# Reshaping an antibody against a bacterial cytoplasmic protein

The surface this antibody Fv covers on its target, a bacterial cytoplasmic protein, is made of short helical stretches and neighboring loops, where nonpolar side chains lie beside serines and charged groups.

Target sequence: MHVISKQPFSEAVKKYPNDRQSIMDTYNVLRRGSFSSPSELRIVFPSLDNFKHKKRWWAIDIGGNNLRLIAAIQFVHQHVYVKHIVTHAEYDRLNSRYLKGEL

Starting antibody: VH: QVQLVQSGAEVKKPGASVKVSCKASGYDLKYSVMNWVRQAPGQGLEWMGWIFAALGRTDYAQKVQGRVTMTADTSTSTAYMDLRSLRSDDTAVYYCARFATRSYYGIFDVWGQGTTVTVSS VL: DIVMTQTPLSLSVTPGQPASISCKSSQSLLEPGYPILLYWYLQKPGQPPQLLIYEVSNRFSGVPDRFSGSGSGTDFTLKISRVEAEDVGIYYCMQALGGTFTFGQGTKVEIK

Folding the sequences together gives this model.
Amino acid sequence: MHVISKQPFSEAVKKYPNDRQSIMDTYNVLRRGSFSSPSELRIVFPSLDNFKHKKRWWAIDIGGNNLRLIAAIQFVHQHVYVKHIVTHAEYDRLNSRYLKGEL
Amino acid sequence: QVQLVQSGAEVKKPGASVKVSCKASGYDLKYSVMNWVRQAPGQGLEWMGWIFAALGRTDYAQKVQGRVTMTADTSTSTAYMDLRSLRSDDTAVYYCARFATRSYYGIFDVWGQGTTVTVSS
Amino acid sequence: DIVMTQTPLSLSVTPGQPASISCKSSQSLLEPGYPILLYWYLQKPGQPPQLLIYEVSNRFSGVPDRFSGSGSGTDFTLKISRVEAEDVGIYYCMQALGGTFTFGQGTKVEIK
Repeated sequence: MHVISKQPFSEAVKKYPNDRQSIMDTYNVLRRGSFSSPSELRIVFPSLDNFKHKKRWWAIDIGGNNLRLIAAIQFVHQHVYVKHIVTHAEYDRLNSRYLKGEL
Repeated sequence: QVQLVQSGAEVKKPGASVKVSCKASGYDLKYSVMNWVRQAPGQGLEWMGWIFAALGRTDYAQKVQGRVTMTADTSTSTAYMDLRSLRSDDTAVYYCARFATRSYYGIFDVWGQGTTVTVSS
Repeated sequence: DIVMTQTPLSLSVTPGQPASISCKSSQSLLEPGYPILLYWYLQKPGQPPQLLIYEVSNRFSGVPDRFSGSGSGTDFTLKISRVEAEDVGIYYCMQALGGTFTFGQGTKVEIK
């Protein structure tokens, strides 16, 4: 799929150096793969879940349970727009902020 | 062109193990899901599991869970299926099949030629 | 696990006549807004399976237009408008919903 920007991954590697390989593996799988549906994407990312605050936004675990990637995914156009790469604790705070409409 | 070439036929005794190889050419094995499917004589197709080398991930069918290990060596572009504690009902033709990640179709678009495994006393 | 049930399990057809194979899933294969991951394969004698139809109704490259697929939800059909000698073999449906795969039992198609 076309990952619109590498920058979120590069920034995540700087912020979470112990997860560098898992972050970059996730980037490469998304970039090099072609997935026409959530079911196909879930084959390689079984943690794939819908991000409940935004239609067509998805969450994927990185490094087991270390980090979560949140992205808008356009399966028809094969585009990935990464919005956040955060710890699970930061993810819980993001959920609260999206629920309140602050994001 | 994409091709999957499997190792040769094997005859095993019950309780032994078998390791079938599947050499991929024409694409990058690392970023493609490799499936294993078997077919007992006169029977239908049975999915056994898959491996995705890029993430080090596997998923196995419940019927073979605990007896199968799927691995990949990306440096030799070869996938492996190791089935342990063989029983006579494991006698089958074993296929590797690529889940197409670069095609629009997202399906088993390329199959190996098959490997006959015979388990007999 | 999603169980795929094919009918009939065997079909004997006069050359040039139509054939129809049913495939039913134990639960709906619908993923609203996305393609239905339902596939048809032909296994000719002594060969590995080869893809005929992907995502219910799309013919794979090189597949003759006498093959057509249809259906939705739990009920799917493969039709061969005019059976030819080269169409002999075992036909399988397969589903990939949720990232797991199951095949139907197969339908053997023979020429009378």

Every structure and outcome here is computed, and none is measured. Residues are numbered sequentially along each chain, with the antibody's marked heavy or light. Each variant is made from the template, the best design up to that point.

## 1. Heavy A100G and light A96L

True or false: this variant would outperform the template in binding the target?

True, it is predicted to bind better, and both mutations enter the template. In CDR-L3, light A96 only grazes target S39, whereas leucine rests against target I43. Light G99 also gains a backbone hydrogen bond with target S39. Heavy position 100 makes no lasting contact either way. Extra nonpolar packing is a plausible cause, though neither mutation is tested alone.

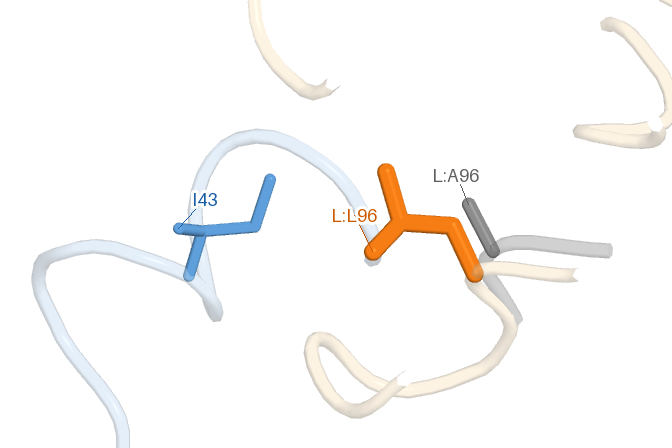
Light A96L beside target I43, with the old side chain gray, the new one orange and the target blue. Throughout, dashed lines are the polar contacts of just the one model drawn; some don't hold up in repeat predictions, and the text doesn't count them.

## 2. Heavy D28N, heavy Y105R and light G98M

Do these mutations improve complementarity at the interface?

No, predicted binding worsens, and the template stays. Neutral asparagine at heavy 28 gives up the salt bridge to target R32, and arginine at heavy 105 loses the tyrosine's contact with target F35. Light M98 keeps its backbone hydrogen bond to target S39 and adds packing against target R42, apparently too little to compensate.

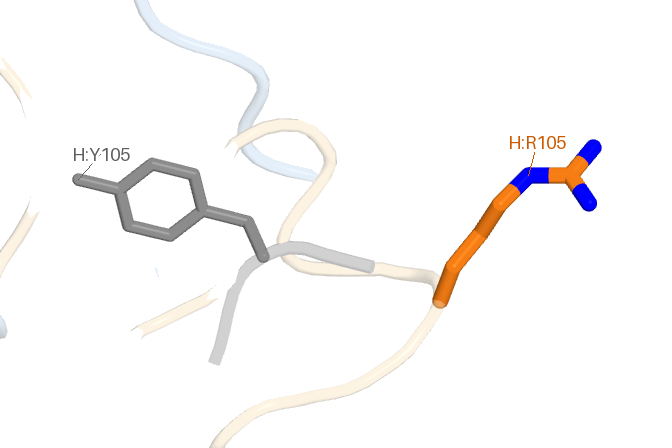
Heavy Y105R, with the old binder laid onto the new pose.

## 3. Light L37A

Does this mutation impair binding?

No, predicted binding is about the same, so the template is kept. In CDR-L1, leucine lies against target S39 and E40, while alanine merely brushes S39. The pose shifts, and gains may offset losses: heavy V33 and R57 engage target I43 and heavy Y104 reaches target V76, but heavy D28 loses its salt bridge and heavy L55 some packing.

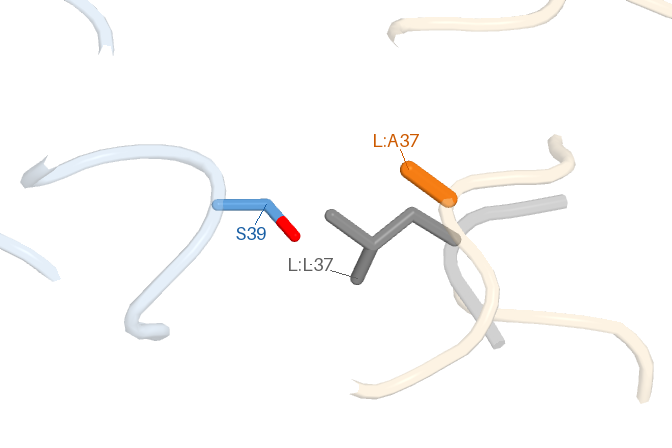
Light L37A near target S39, with the old binder laid onto the new pose.

## 4. Light Y34V and G98T

Can you tell me whether this pair improves or worsens binding?

It greatly worsens predicted binding and is dropped. In the template, light Y34 covers target S37, P38 and F75, and the light G98 backbone hydrogen-bonds to target S39. The variant cannot be placed reliably, so its contacts are unknown. Valine may be too small to replace the ring.

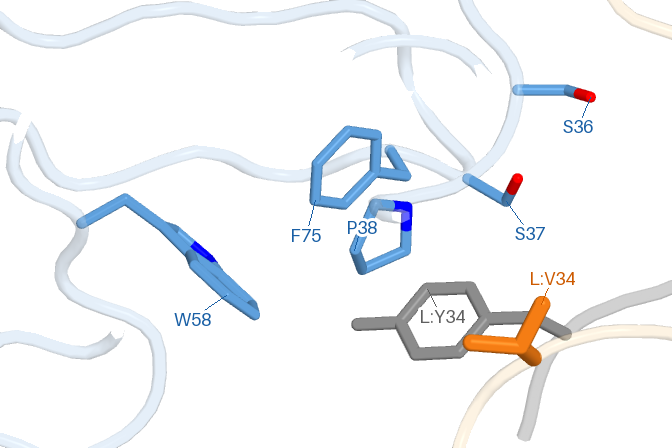
Light Y34V with target S36, S37, P38, W58 and F75.

## 5. Heavy I107G

True or false: this variant would bind better than the template?

False, it is expected to underperform, so isoleucine stays. Neither residue at this CDR-H3 position holds a target contact. Elsewhere, contacts form with target S36, E40 and I43, while light G99 loses its bond to target S39. The cause is unclear, though glycine may loosen the loop.

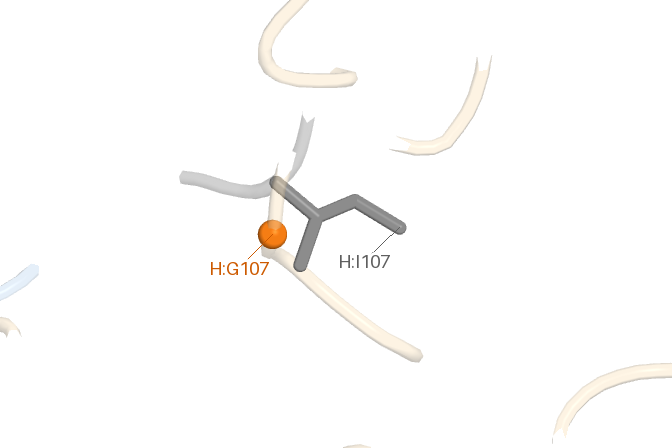
A close view of heavy I107G.

## 6. Heavy V33I, light E31Q and light L96N

Do these mutations improve the fit to the target?

No, modelled binding worsens, and none is kept. Heavy I33 in CDR-H1 fits more closely against target I43 and V44. However, light Q31 loses the glutamate's hydrogen bonds to target S39 and its packing on P38, and polar light N96 only skims target I43. These losses probably outweigh the gain.

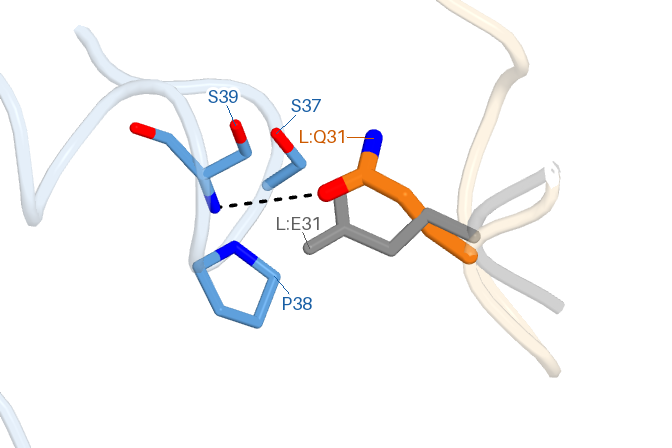
Light E31Q with target S37, P38 and S39.

## 7. Light E31I and L97V

Does this pair impair binding?

Yes, predicted binding is severely impaired, and the template stands. An isoleucine side chain cannot accept the hydrogen bonds that light E31 takes from target S39, and light V97 loses a faint touch on that serine. Light G98 lets go of it too. Losing this polar network likely matters, despite a new contact between light Y34 and target W58.

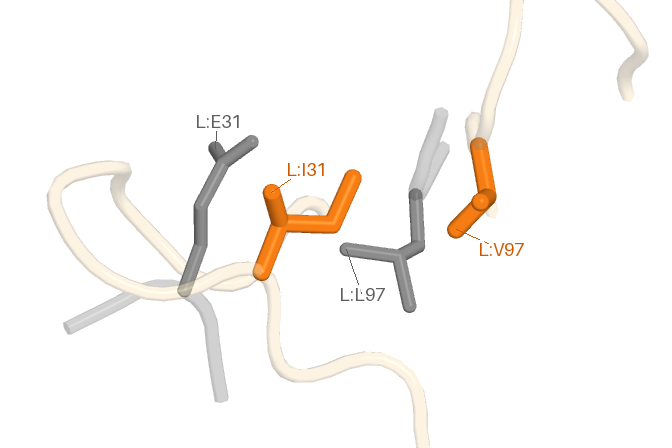
Light E31I and L97V, with the old binder laid onto the new pose.

## 8. Heavy R102T, light P35I and light Y39F

Do these mutations improve or worsen binding?

They worsen it in the prediction and are set aside. Heavy 102 loses glancing contacts with target R32 and S34, as does light 39 with target E40, while light I35 settles against target S36. Such small changes do not clearly explain the result.

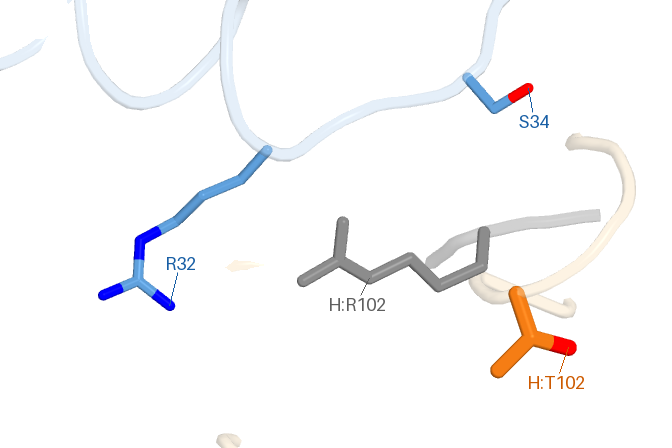
Heavy R102T with target R32 and S34.

## 9. Light Y34F, L37V and G98Q

True or false: this variant would outperform the template?

True, computed binding improves, and all three are carried forward. The pose shifts, and the light 34 ring, now without its hydroxyl, moves from target S37, P38 and F75 to P38, R42, L48 and W58, a largely nonpolar patch. Light V37 only grazes target S39, and light Q98 loses the backbone bond to it.

Light E31 trades a hydrogen bond to target S39 for a salt bridge with R42, heavy R57 bonds to the backbone of target I43, and light E55 escapes the like charge of target E40. The benefit may come from this whole rearrangement.

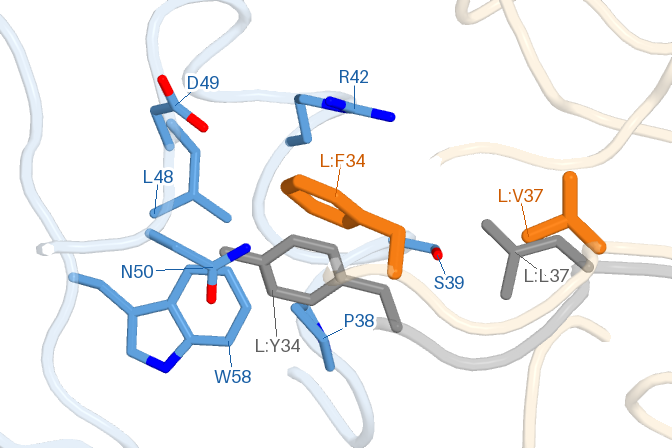
Light Y34F and L37V with target P38, S39, R42, L48 and W58, the old binder laid onto the new pose.

## 10. Heavy R57G and S103Y

Does this pair improve complementarity?

No, predicted binding worsens, and both are dropped. In CDR-H2, heavy R57 hydrogen-bonds to the backbone of target I43 and V44 and leans on P46. Glycine does none of this, which is the likeliest cost. Heavy Y103 also loses the serine's slight contact with target S36.

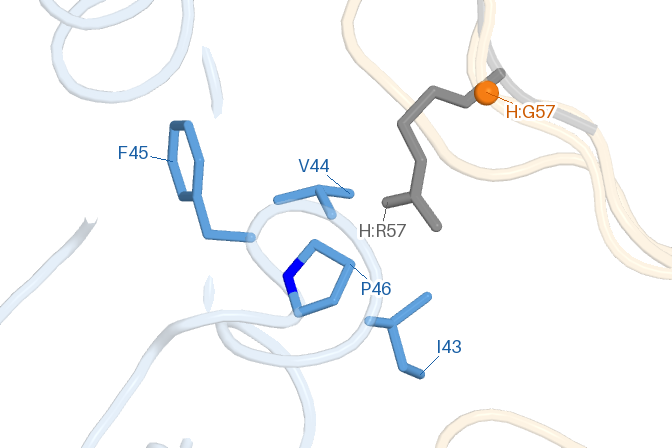
Heavy R57G with target I43, V44, F45 and P46.

## 11. Heavy F52I, heavy L55K and light L96H

Do these mutations impair binding?

Yes, modelled binding falls sharply, leaving the template unchanged. Heavy F52 and L55 together cover target V29, V44 and F45, while light L96 by now only brushes target S39 and I43. No dependable pose emerges for the variant, but removing a ring and adding charge plausibly suits this hydrophobic patch poorly.

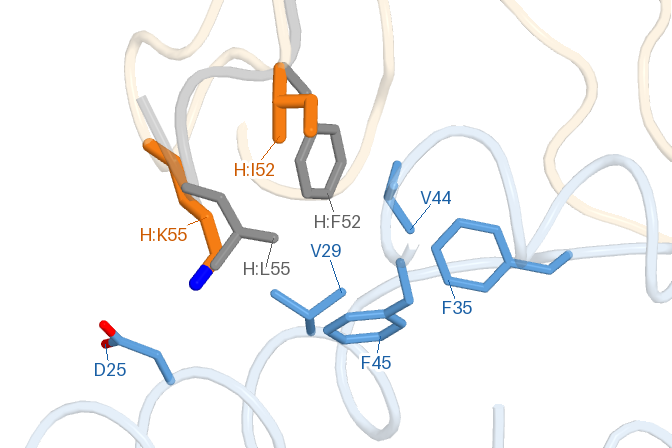
Heavy L55K and F52I near target V29, V44 and F45, with the variant laid onto the earlier pose.

## 12. Heavy R57W and Y104T

Can you tell me whether this pair helps or hurts binding?

It hurts predicted binding badly and is discarded. Tryptophan is unlikely to reproduce the flexible arginine's bonds to the backbone of target I43 and V44. Heavy Y104 has only marginal contacts to lose, with target S36 and E40. The variant's placement is uncertain, so this reading is tentative.

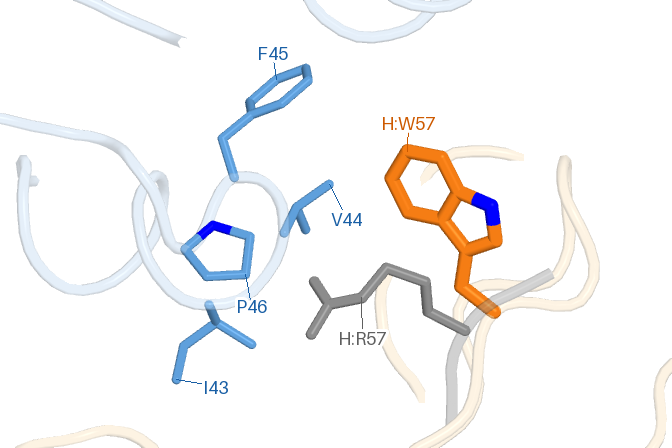
Heavy R57W with target I43, V44, F45 and P46.

## 13. Heavy Y31F and L55R

True or false: this variant would bind more strongly than the template?

False, it is expected to bind far more weakly and is not kept. In CDR-H1, heavy F31 retains target V29 and R32 but loses N28. Heavy R55 still lies against target V29 and F45 and bonds to the V44 backbone, while heavy R57 loses that bond. Charge on a nonpolar surface may be costly, as may the missing hydroxyl.

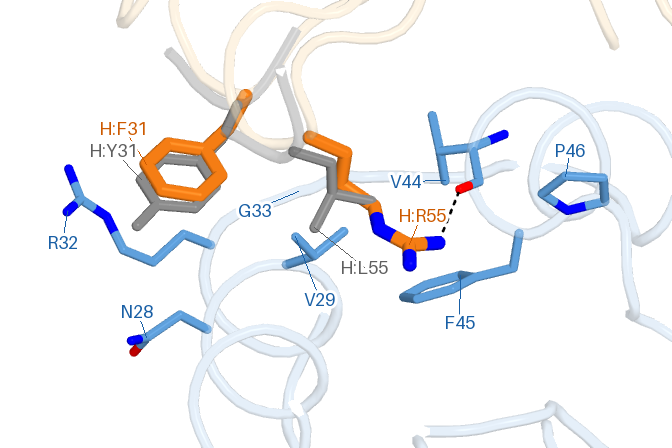
Heavy L55R and Y31F with target N28, V29, R32, V44 and F45.

## 14. Heavy Y105D

Does this mutation improve complementarity at the interface?

Yes, predicted binding improves, and this becomes the template. Tyrosine rests on target S36, whereas aspartate has no lasting contact. Heavy R102 takes over target S36 and heavy T101 hydrogen-bonds to target E40, although heavy L55 and F99 lose some packing. The benefit seems indirect, perhaps from a resettling of CDR-H3.

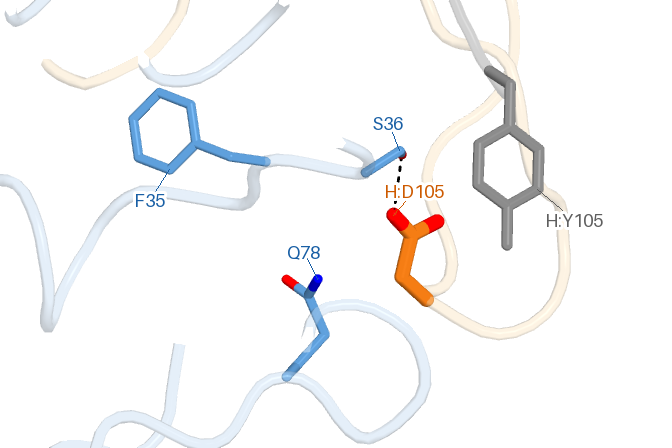
Heavy Y105D with target F35, S36 and Q78, the old binder laid onto the new pose.

## 15. Light G33M, F34L and P35R

Do these mutations impair binding?

Yes, computed binding is much poorer, so the template holds. Light L34 loses the ring's contacts with target P38, R42, L48 and W58. Light M33 packs against target W58, and light R35 exchanges packing on target P38 for a bond to the S36 backbone. The pose shifts, separating heavy T101 and R102 from target E40 and S36. The new contacts seem a poor substitute.

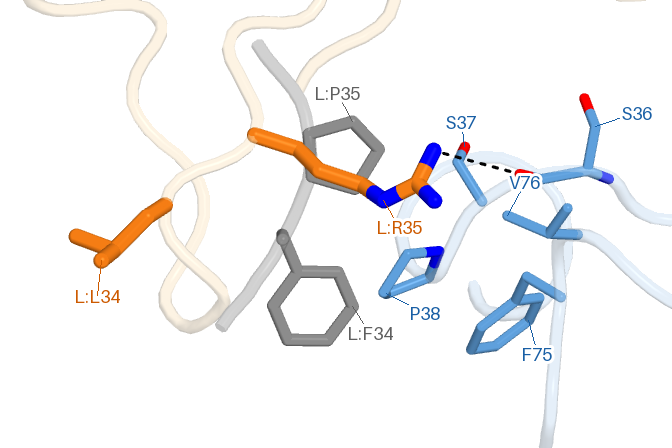
Light F34L and P35R with target S36, P38 and F75, the old binder laid onto the new pose.

## 16. Heavy F52Y, heavy Y104D and light P32E

Do these mutations improve or worsen binding?

They greatly worsen predicted binding and are dropped. Heavy Y52 still covers target V29 and V44, heavy D104 cedes target V76 to heavy R102, and light 32 has no stable contact either way. The contacts explain little of so large a fall, though a hydroxyl beside valines or the added negative charge might contribute.

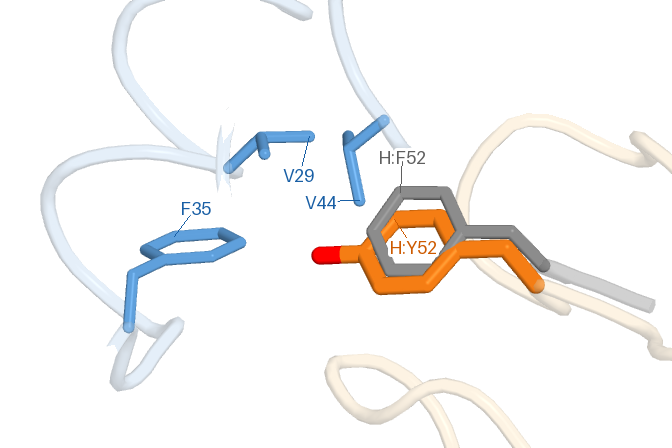
Heavy F52Y with target V29, F35 and V44.

## Which design comes out best?

Variant 14 does, with far better predicted binding than the starting antibody. It carries heavy A100G and Y105D, and light Y34F, L37V, A96L and G98Q.

Final sequence: VH: QVQLVQSGAEVKKPGASVKVSCKASGYDLKYSVMNWVRQAPGQGLEWMGWIFAALGRTDYAQKVQGRVTMTADTSTSTAYMDLRSLRSDDTAVYYCARFGTRSYDGIFDVWGQGTTVTVSS VL: DIVMTQTPLSLSVTPGQPASISCKSSQSLLEPGFPIVLYWYLQKPGQPPQLLIYEVSNRFSGVPDRFSGSGSGTDFTLKISRVEAEDVGIYYCMQLLQGTFTFGQGTKVEIK

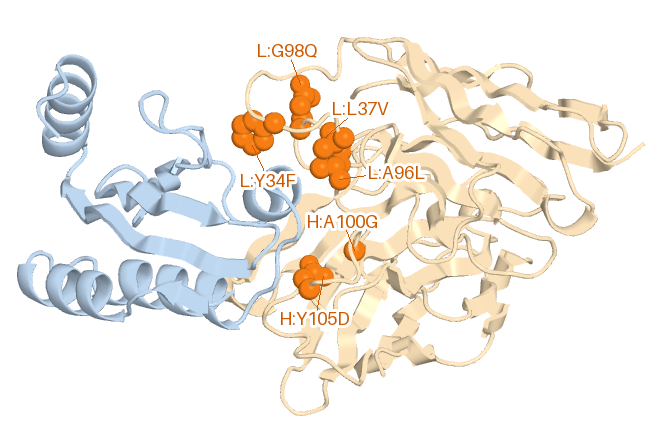
The final complex, with the target pale blue, the binder pale orange and the changed side chains as orange spheres.

## What does this target want from a binder?

The predictions favor nonpolar cover in two places. Heavy F52, L55, V33 and W50 and light F101 surround target V29, I43 and V44, while an aromatic ring at light 34 meets target P38, L48 and W58.

They also favor specific polar partners: acids at heavy 28 and light 31 for target R32 and R42, arginine at heavy 57 for the backbone of target I43 and V44, and threonine at heavy 101 for target E40. Heavy Y31 and Y104 add packing, and aspartate suits heavy 105 without a steady contact of its own.

The predictions disfavor aliphatic replacements at light 34, neutral residues at light 31, positive charge at heavy 55, replacing heavy R57, and glycine at heavy 107. Only the last is tested alone, so the others are inferences from combined mutations.